Mutations in a minibinder against a uracil-DNA glycosylase family protein

The target was a uracil-DNA glycosylase family protein, or possibly one domain of it: MLNNKAKKKKTKTDTPEIELRPFPPFLPPNATVLMMGSFPPMKEKRAMAFHYPNFQNDMWRVYGLVFFGDATHFQVPGEKMFDAARIKAFLTERGIGSCPGVRRAIRTHGNASDAFLQVVETVELPEILREIPQCRRICTTGGKATEILFALLTAEKKGKDVKTGETVPARCGDRTLLVTRLPSTSRAYPMPLAKKAEAYRTFFRAAGFAVAEEASPSI

The starting minibinder was: EEEEEDLNEIDFSDPSDPRVPIDFKLGMLLEAAEAAREMRESGEDEELAEEMEAVLEEFIEIMRKLEPRFNEEQRAFFEEILASVQ

Predicted complex (target, then binder):
């Protein structure tokens, strides 16, 4: 009883803690697209136990807009929560995987920003791709994710030279890939939600997915 | 006096919220700066670039008001970010 209140709250370690990504890769066997972020934050508010779990992250609003015309499609009605089961079922149905490029990292300064990310270990990309043998497209969710991914690929461009919206051919071993850099869905990325959704819609349409709004009048 | 594990309950959606750590705000500022610069350099959408630059400038003004509370490392990092948006 008494010692519980006197417990030292000091976590004074000069050695930065190595963090493991909080969620395993999500790899439906039929996936034709792999979505790749950098490294999800460990210590932020979570609205579900799945990838992009912060309610303020725009990812699942973007998916709702792109595929259903409804930014709240993947939310639990009346709550600040995402419906992880609905998201997983959708990703499995449409053949979309999700995997951060980083498996272990150190965040200097103890924050969620990619700016302070020190990569300790990247994913074994050939092993990931063997689990999704039909995948020929990877989209990255921001600049840091793109830099990390391109360090694992053979390509004529360096990841730092890939612009948002750009598609670049690349290879991982014998696997030929198209890689598209997409805007970050983080609240720190100042693009409005509608513009983020427009970028993702363009990508998914080019990747052969049916999207919710009618095809743009490009016909 | 609060445990660090309670950080999972802080809503980081508002950089002006005093509960959000200064280091987190500076990291968000760097990401915003990089995004605005990239949009401007792309030449793809000048109106969007202007909009993103306006958001960035507001964020910079929020951080300037907090500058008296920065430690040496935070101040140096802030100055580095400002230099990068020339």
């Amino acid at each position: 009883m008494l010692n519980n209140k006197a417990k030292k709250k000091k976590t004074k370690t000069d050695t930065p803690e190595i963090e493991l990504r909080p969620f395993p890769p999500f790899l439906p066997p039929n996936a034709t697209v792999l979505m790749m972020g950098s490294f999800p934050p460990m210590k932020e508010k979570r609205a579900m136990a799945f990838h992009y779990p912060n309610f303020q992250n725009d990812m699942w609003r973007v998916y709702g807009l792109v595929f259903f015309g409804d930014a709240t499609h993947f939310q639990v009605p009346g709550e600040k929560m995402f419906d992880a089961a609905r998201i997983k079922a959708f990703l499995t149905e449409r053949g979309i995987g999700s995997c951060p490029g980083v498996r272990r990292a150190i965040r200097t300064h103890g924050n969620a920003s990619d700016a302070f990310l020190q990569v300790v270990e990247t994913v074994e990309l050939p092993e990931i791709l063997r689990e999704i043998p039909q995948c020929r497209r990877i989209c990255t969710t921001g600049g840091k994710a793109t830099e990390i991914l391109f360090a694992l690929l053979t390509a004529e461009k360096k990841g730092k030279d890939v612009k948002t919206g750009e598609t670049v051919p690349a290879r991982c071993g014998d696997r030929t890939l198209l890689v598209t850099r997409l805007p970050s869905t983080s609240r720190a990325y100042p693009m409005p939600l509608a513009k983020k959704a427009e970028a993702y819609r363009t990508f998914f349409r080019a990747a052969g997915f049916a999207v919710a709004e009618e095809a743009s009048p490009s016909i | 006096e609060e445990e660090e594990e309670d950080l999972n309950e802080i809503d980081f959606s508002d950089p002006s919220d005093p509960r959000v750590p200064i280091d987190f705000k500076l990291g968000m500022l760097l990401e915003a700066a990089e995004a605005a610069r990239e949009m401007r350099e792309s030449g793809e959408d000048e109106e969007l670039a202007e909009e993103m630059e306006a958001v960035l400038e507001e964020f910079i003004e929020i951080m300037r008001k907090l500058e008296p509370r920065f430690n040496e490392e935070q101040r140096a990092f802030f100055e580095e970010i400002l230099a990068s948006v020339q």

All structures were generated computationally, and the effects on binding were predicted from them, not measured.

The first mutant carried L48E in helix 3 of the binder, where the leucine lay against the target's K195. It was expected to be a much weaker binder than the starting design, which remained the parent. No reliable bound arrangement emerged. Although glutamate can pair with lysine, the leucine probably covered the hydrocarbon stem of that side chain, a setting in which a carboxylate would be costly to bury.

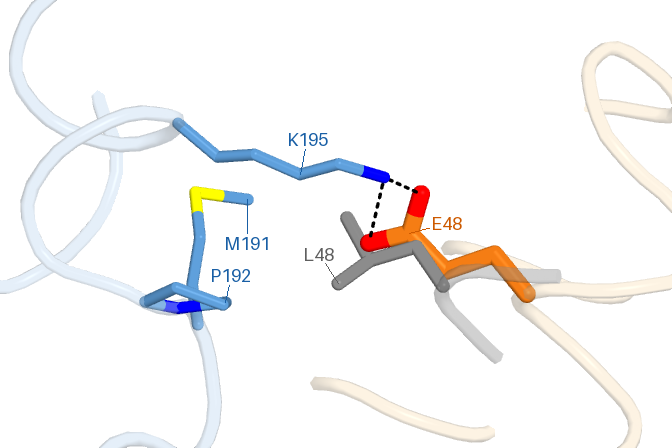
L48E beside target M191, P192 and K195, with the old side chain in gray, the new one in orange and target residues in blue. The close-ups each come from a single predicted structure, whose polar contacts are dashed; the description keeps to bonds found in a majority of the models.

The next mutant combined E1M and F24I. The binder's N-terminal glutamate had no lasting contact, while F24 in helix 2 rested on target N111 and A112. The pair underperformed in silico and was dropped. The mutant could not be placed on the target with confidence, so there were no contacts to explain the loss or assign it to either mutation.

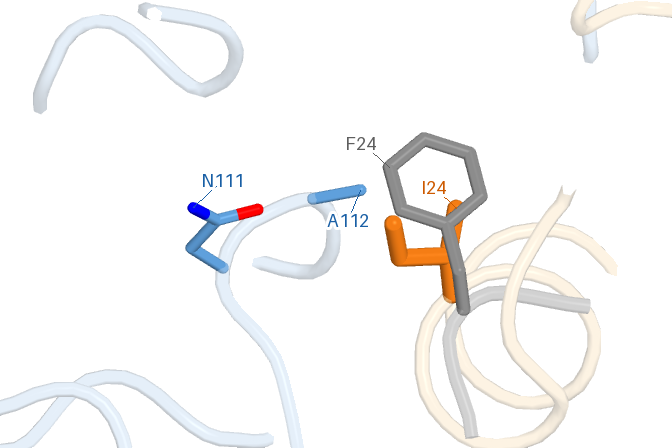
F24I with target N111 and A112.

M28N replaced a helix 2 methionine that leaned on target A188. This mutant outperformed the parent in silico and took its place. The asparagine still met A188, binder L7 gained contact with target K45, and binder E31 lost its hydrogen bond to the backbone of target D114. A short polar side chain may have suited the exposed backbone of the A188 loop better than a long greasy one, though it formed no evident hydrogen bond there.

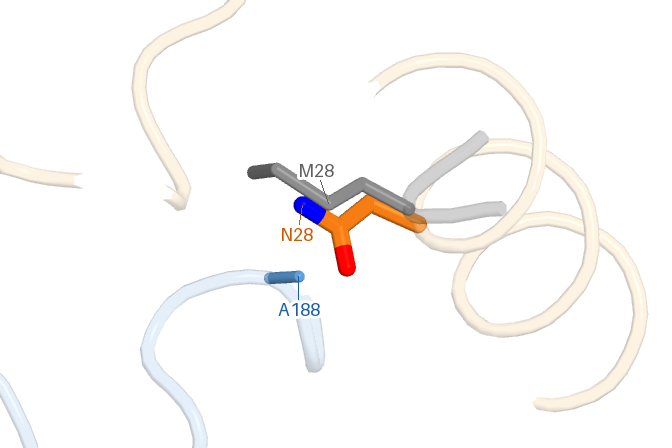
M28N next to target A188.

D6Y, L7W and N28F were then made together. In helix 1, D6 had no regular partner and L7 touched target E44 and K45; N28 sat against target A188. The result was expected to be a weaker binder and was not kept. W7 extended to target R46, F28 stayed on A188, Y6 found no partner, and binder F24 picked up target M42. The added packing did not explain the outcome. Restoring a large hydrophobe at position 28 may have contributed, but it was not tested alone.

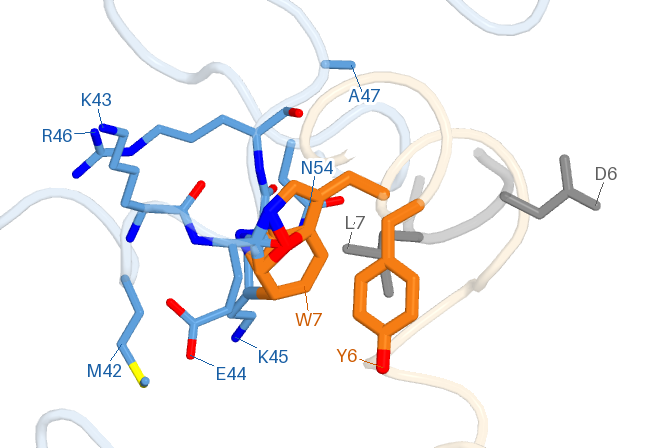
L7W and D6Y near target residues M42 through A47 and N54.

Another mutant paired F12W with F59R. F12, in a binder loop, only grazed target N54, and F59 in helix 3 made no consistent contact. In silico the mutant outperformed the parent, and both mutations were carried forward. W12 settled against target K45, which binder L7 released, and R59 hydrogen-bonded to the backbone of target R187 and A188. Arginine has the reach and the donors to satisfy exposed carbonyls, and an indole offers a broad face to a lysine stem, so either could have helped.

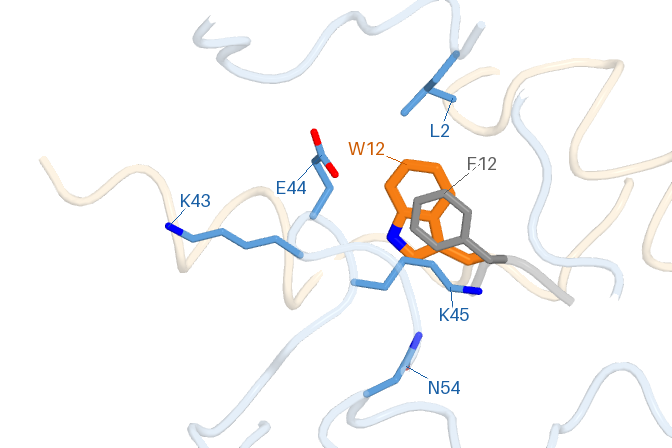
F12W among target L2, K43, E44, K45 and N54.

E31D and L48V each shortened a side chain. E31 in helix 2 hydrogen-bonded to target S113 and the backbone of D114, close to that residue's negative charge, while L48 now lightly brushed target M191, P192 and K195. Predicted binding was essentially unchanged, and the parent stayed. D31 preserved the hydrogen bonds and V48 rested on K195, suggesting that smaller residues of the same chemistry could do both jobs. Binder D11 gained a salt bridge to target R187, while binder D45 lost its bridge to K195 and binder E38 its hydrogen bond to target T164.

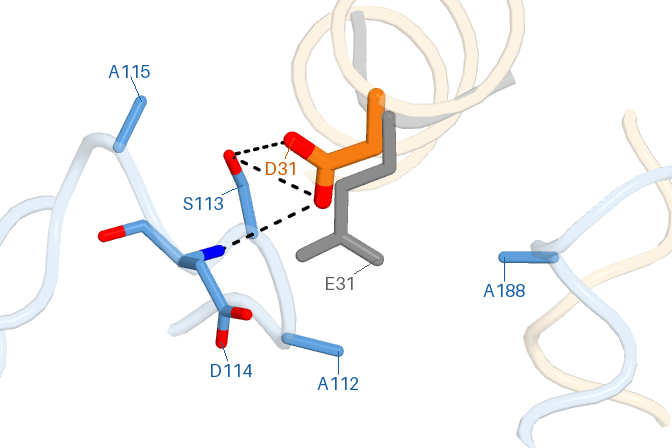
E31D with target A112, S113, D114, A115 and A188.

Helix 3 next received L48F, E51I and R59K. L48 skimmed target M191, P192 and K195, E51 just reached P192, and R59 held the backbone of target R187 and A188. This mutant underperformed badly in silico and was discarded. It had no dependable binding geometry. The phenyl ring may have crowded the surface around P192, or lysine may have failed to reproduce arginine's hydrogen bonds, but the three effects could not be separated.

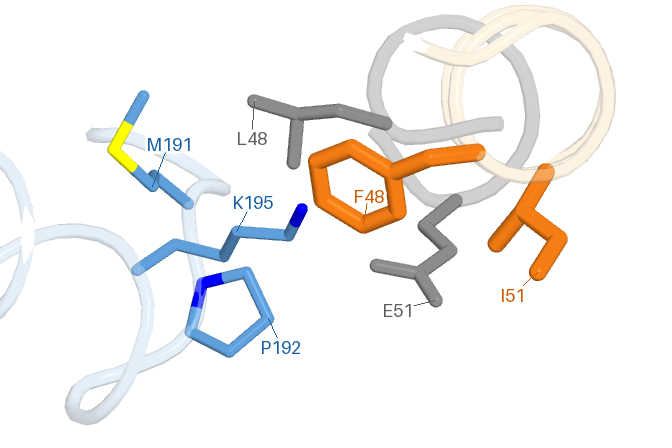
L48F and E51I facing target M191, P192 and K195.

E31A and E38R replaced two acids on helix 2. E31 had bonded to target S113 and the D114 backbone, and E38 had formed a hydrogen bond with target T164 and a salt bridge with target R181. The mutant was expected to be a far weaker binder, so both glutamates stayed. A31 no longer engaged the target, and R38 found the backbone of target K160 but placed its positive charge near R181. Lost polar contacts and charge repulsion probably both played a part.

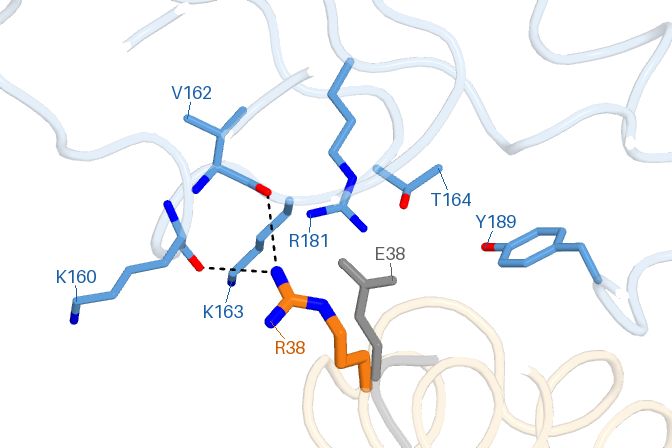
E38R amid target K160, V162, K163, T164, R181 and Y189.

N8A trimmed a helix 1 asparagine that lay on target A47. It performed about as well as the parent in silico and was not adopted. Alanine made the same contact, which suggested that the amide added little.

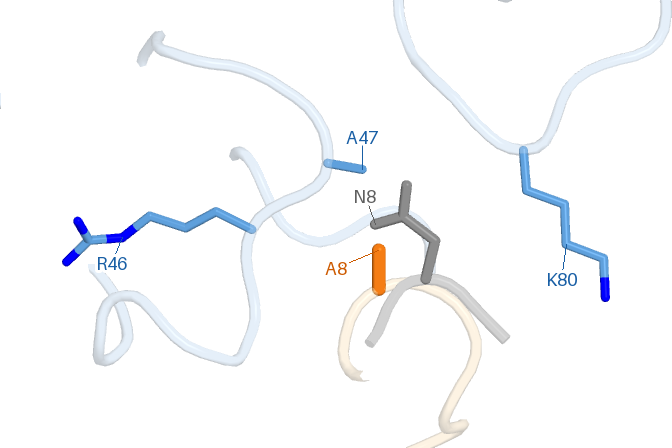
N8A with target R46, A47 and K80.

R19S, F24A and L30Y came as a set. The binder's loop residue R19 had no stable contact, F24 lay across target K45, N111 and A112, and L30 in helix 2 made glancing contact with target A115. The mutant was expected to bind much like the parent, which was retained. S19 remained free, Y30 still only grazed A115, and A24 gave up the ring's contacts, while binder R59 moved against target A188. The phenylalanine seemed less important than its packing implied.

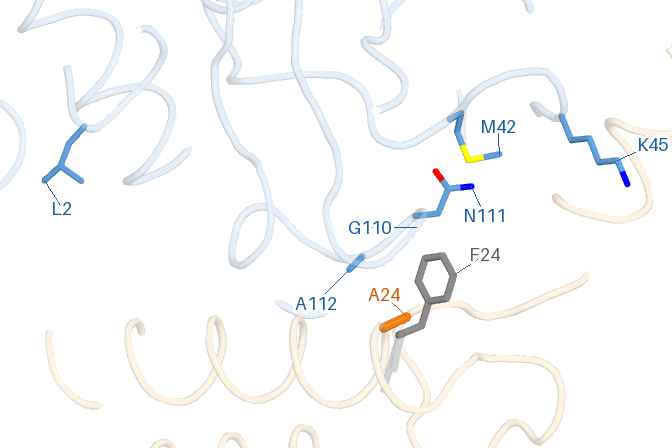
F24A surrounded by target L2, M42, K45, G110, N111 and A112.

F24I was then combined with A32S, both in helix 2. F24 contacted target K45, N111 and A112, and A32 sat on target P190. The mutant came out level in silico, and neither mutation was kept. I24 touched only N111, while S32 stayed on P190 and hydrogen-bonded to the backbone of target A188. Binder E31 and M52 gained packing against target A188 and M191, respectively, and binder E38 lost its bond to target T164. The gains and losses may have cancelled, or all been small.

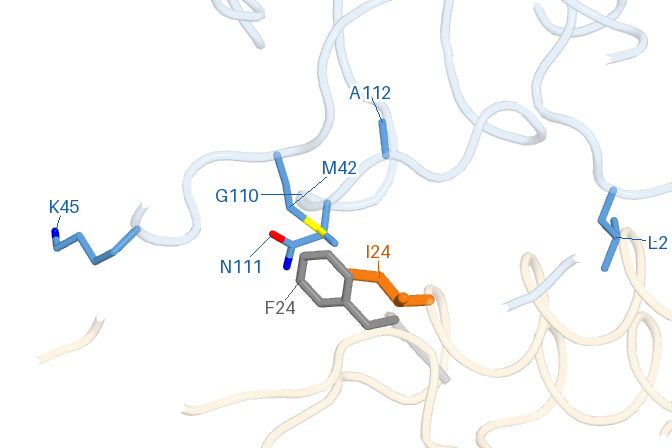
F24I near target L2, M42, K45, G110, N111 and A112.

R59L changed only the helix 3 arginine that bonded to the backbone of target R187 and A188. A weaker binder was expected from this substitution, and the arginine stayed. Leucine, with no side-chain donors, made no persistent contact with the target. This isolated the value of R59 and suggested that its hydrogen bonds had contributed to the earlier gain alongside F12W.

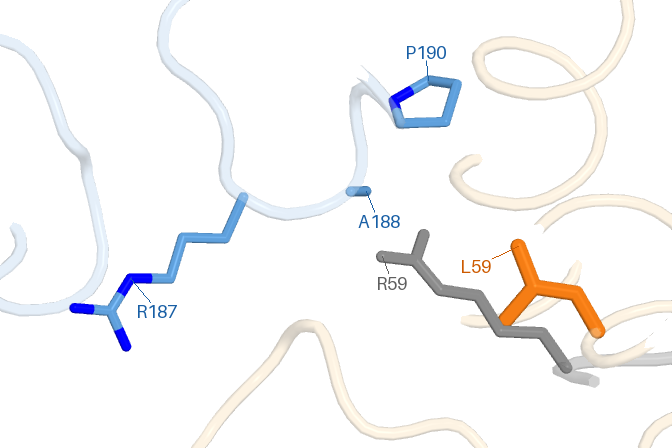
R59L opposite target R187, A188 and P190.

A32T put a branched alcohol in place of the alanine on target P190. It outperformed the parent in silico and became the new parent. T32 kept the proline contact and hydrogen-bonded to the backbone of target A188. Binder E31 closed onto A188, binder L48 onto target P192, and binder E73 bonded to target H109, although binder E38 let go of target T164. Serine had made the same bond to A188 without a net gain, albeit alongside F24I, so threonine's extra methyl may have improved the fit or held the hydroxyl in position.

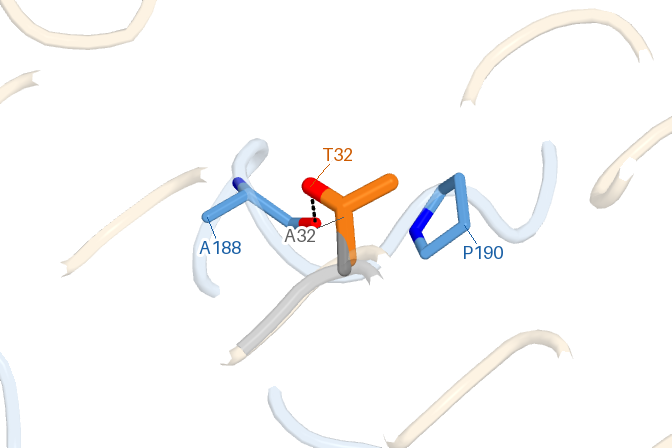
A32T beside target A188 and P190.

On this parent, F24I was tried alone, again replacing the ring that touched target K45, N111 and A112. It made no appreciable difference in silico and was left out. I24 retained only N111, and binder E38 recovered its hydrogen bond to target T164. In this background, at least, position 24 did not appear to need an aromatic residue.

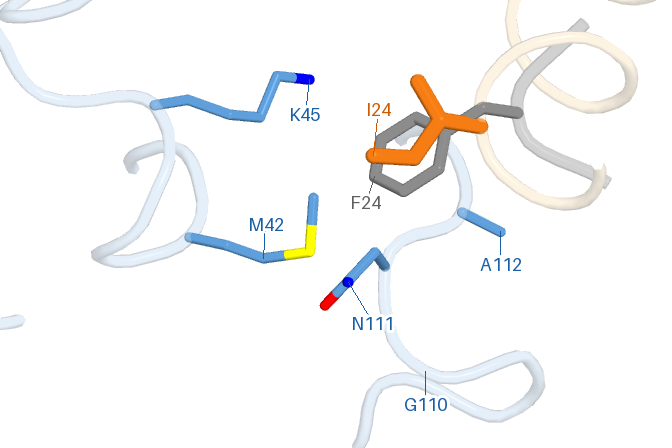
F24I with target M42, K45, G110, N111 and A112.

E9Q neutralized a helix 1 glutamate that had no settled partner. Expected binding stayed about the same, as did the parent. Q9 lay against target K80 and hydrogen-bonded to its backbone, while the backbone of binder N8 lost a bond to target Q56, perhaps an even exchange at the rim of the interface.

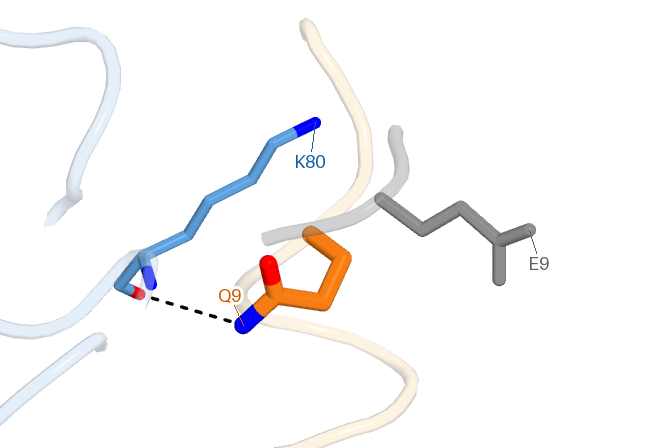
E9Q next to target K80.

F24Q, E38D and M52I were introduced together. F24 rested on target K45, N111 and A112, E38 formed a salt bridge with target R181, and M52 in helix 3 covered target P190. This mutant was expected to be a stronger binder, and all three mutations went forward. Q24 hydrogen-bonded to K45, D38 nestled against target T164 and Y189 and hydrogen-bonded to both, and I52 stayed on P190. The backbones of binder I10 and W12 gained bonds to target Q56, and binder D23 reached target F116. In exchange, binder N8, D11 and G27 lost contacts with target A47, Q56 and S113, respectively. Better matching of polar groups was a plausible cause, but no single mutation could be credited.

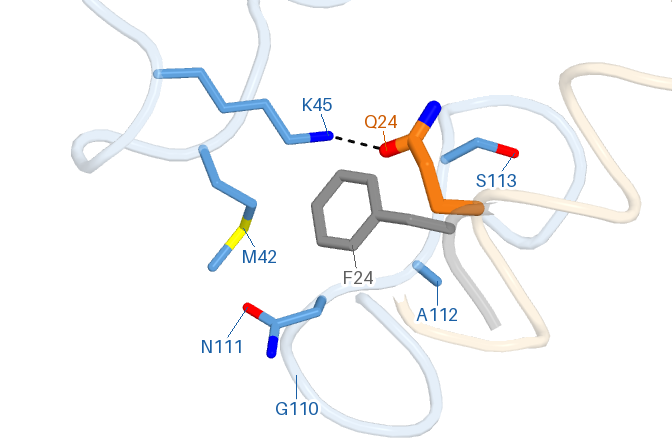
F24Q among target M42, K45 and G110 through S113.

T32L replaced the threonine that lay on target P190 and bonded to the backbone of target A188 through both its hydroxyl and its own backbone. The mutant underperformed by a wide margin in silico, and threonine was retained. L32 still touched P190, but the bonds to A188 disappeared. Farther away, binder W12, S13 and D23 lost contacts with target Q56, R187 and H109, respectively. Since alanine had been tolerated without a hydroxyl, leucine's bulk was the likelier problem, perhaps levering the binder away from the target.

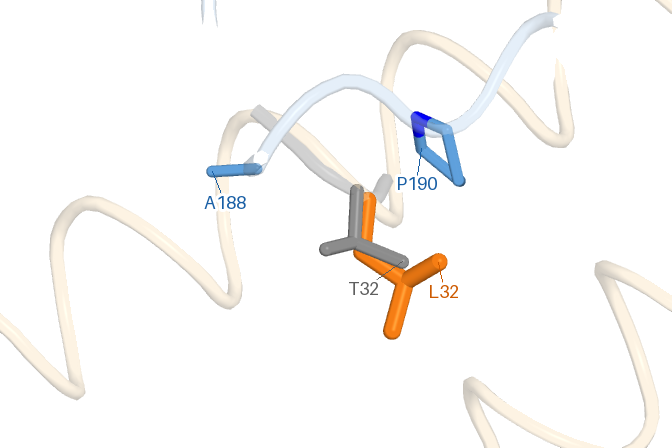
T32L with target A188 and P190.

The best design overall carried F12W, F24Q, M28N, A32T, E38D, M52I and F59R. It had a confidently modelled interface and was expected to be a much stronger binder than the starting design. Its sequence was: EEEEEDLNEIDWSDPSDPRVPIDQKLGNLLETAEAARDMRESGEDEELAEEIEAVLEERIEIMRKLEPRFNEEQRAFFEEILASVQ

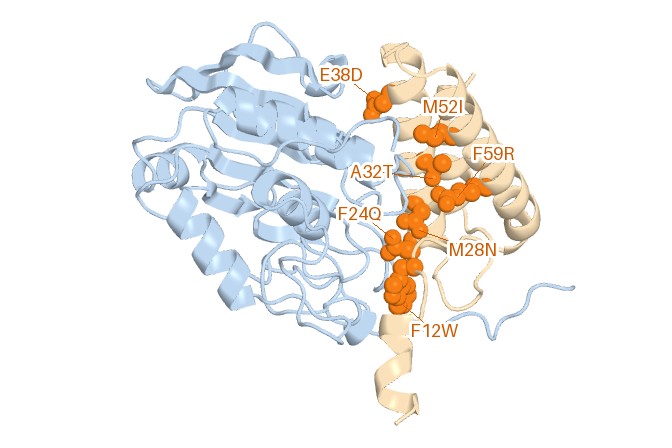
The whole final complex, with the target in pale blue, the binder in pale orange and side chains that differ from the start as orange spheres.

Taken together, the predictions favored a binder fitted closely around the target's loop from R187 to P192, offering hydrogen bonds to its backbone and nonpolar surface to its rings. On the binder, that meant threonine at 32, a compact asparagine at 28 and arginine at 59, although the arginine's bonds were not among the contacts seen in the final model. Binder A35, M39, L48 and I52 supplied the nonpolar cover for target Y189 through P192 and K195. Acids were favored along helix 2, where in the final model E31 bonded to target S184, E34 paired with target R181, and D38 engaged target T164 and Y189.

On the flanks, binder W12 and Q24 met target K45, and binder D23, L26, E73, Q74 and F77 surrounded target F116, a group never tested by mutation. Binder positions 8 and 9 tolerated the changes tried, as position 24 usually did. The predictions disfavored a bulky leucine at 32, a negative charge at 48 and leucine in place of arginine at 59. They also went strongly against removing the acid at 31 while bringing a positive charge at 38 close to target R181.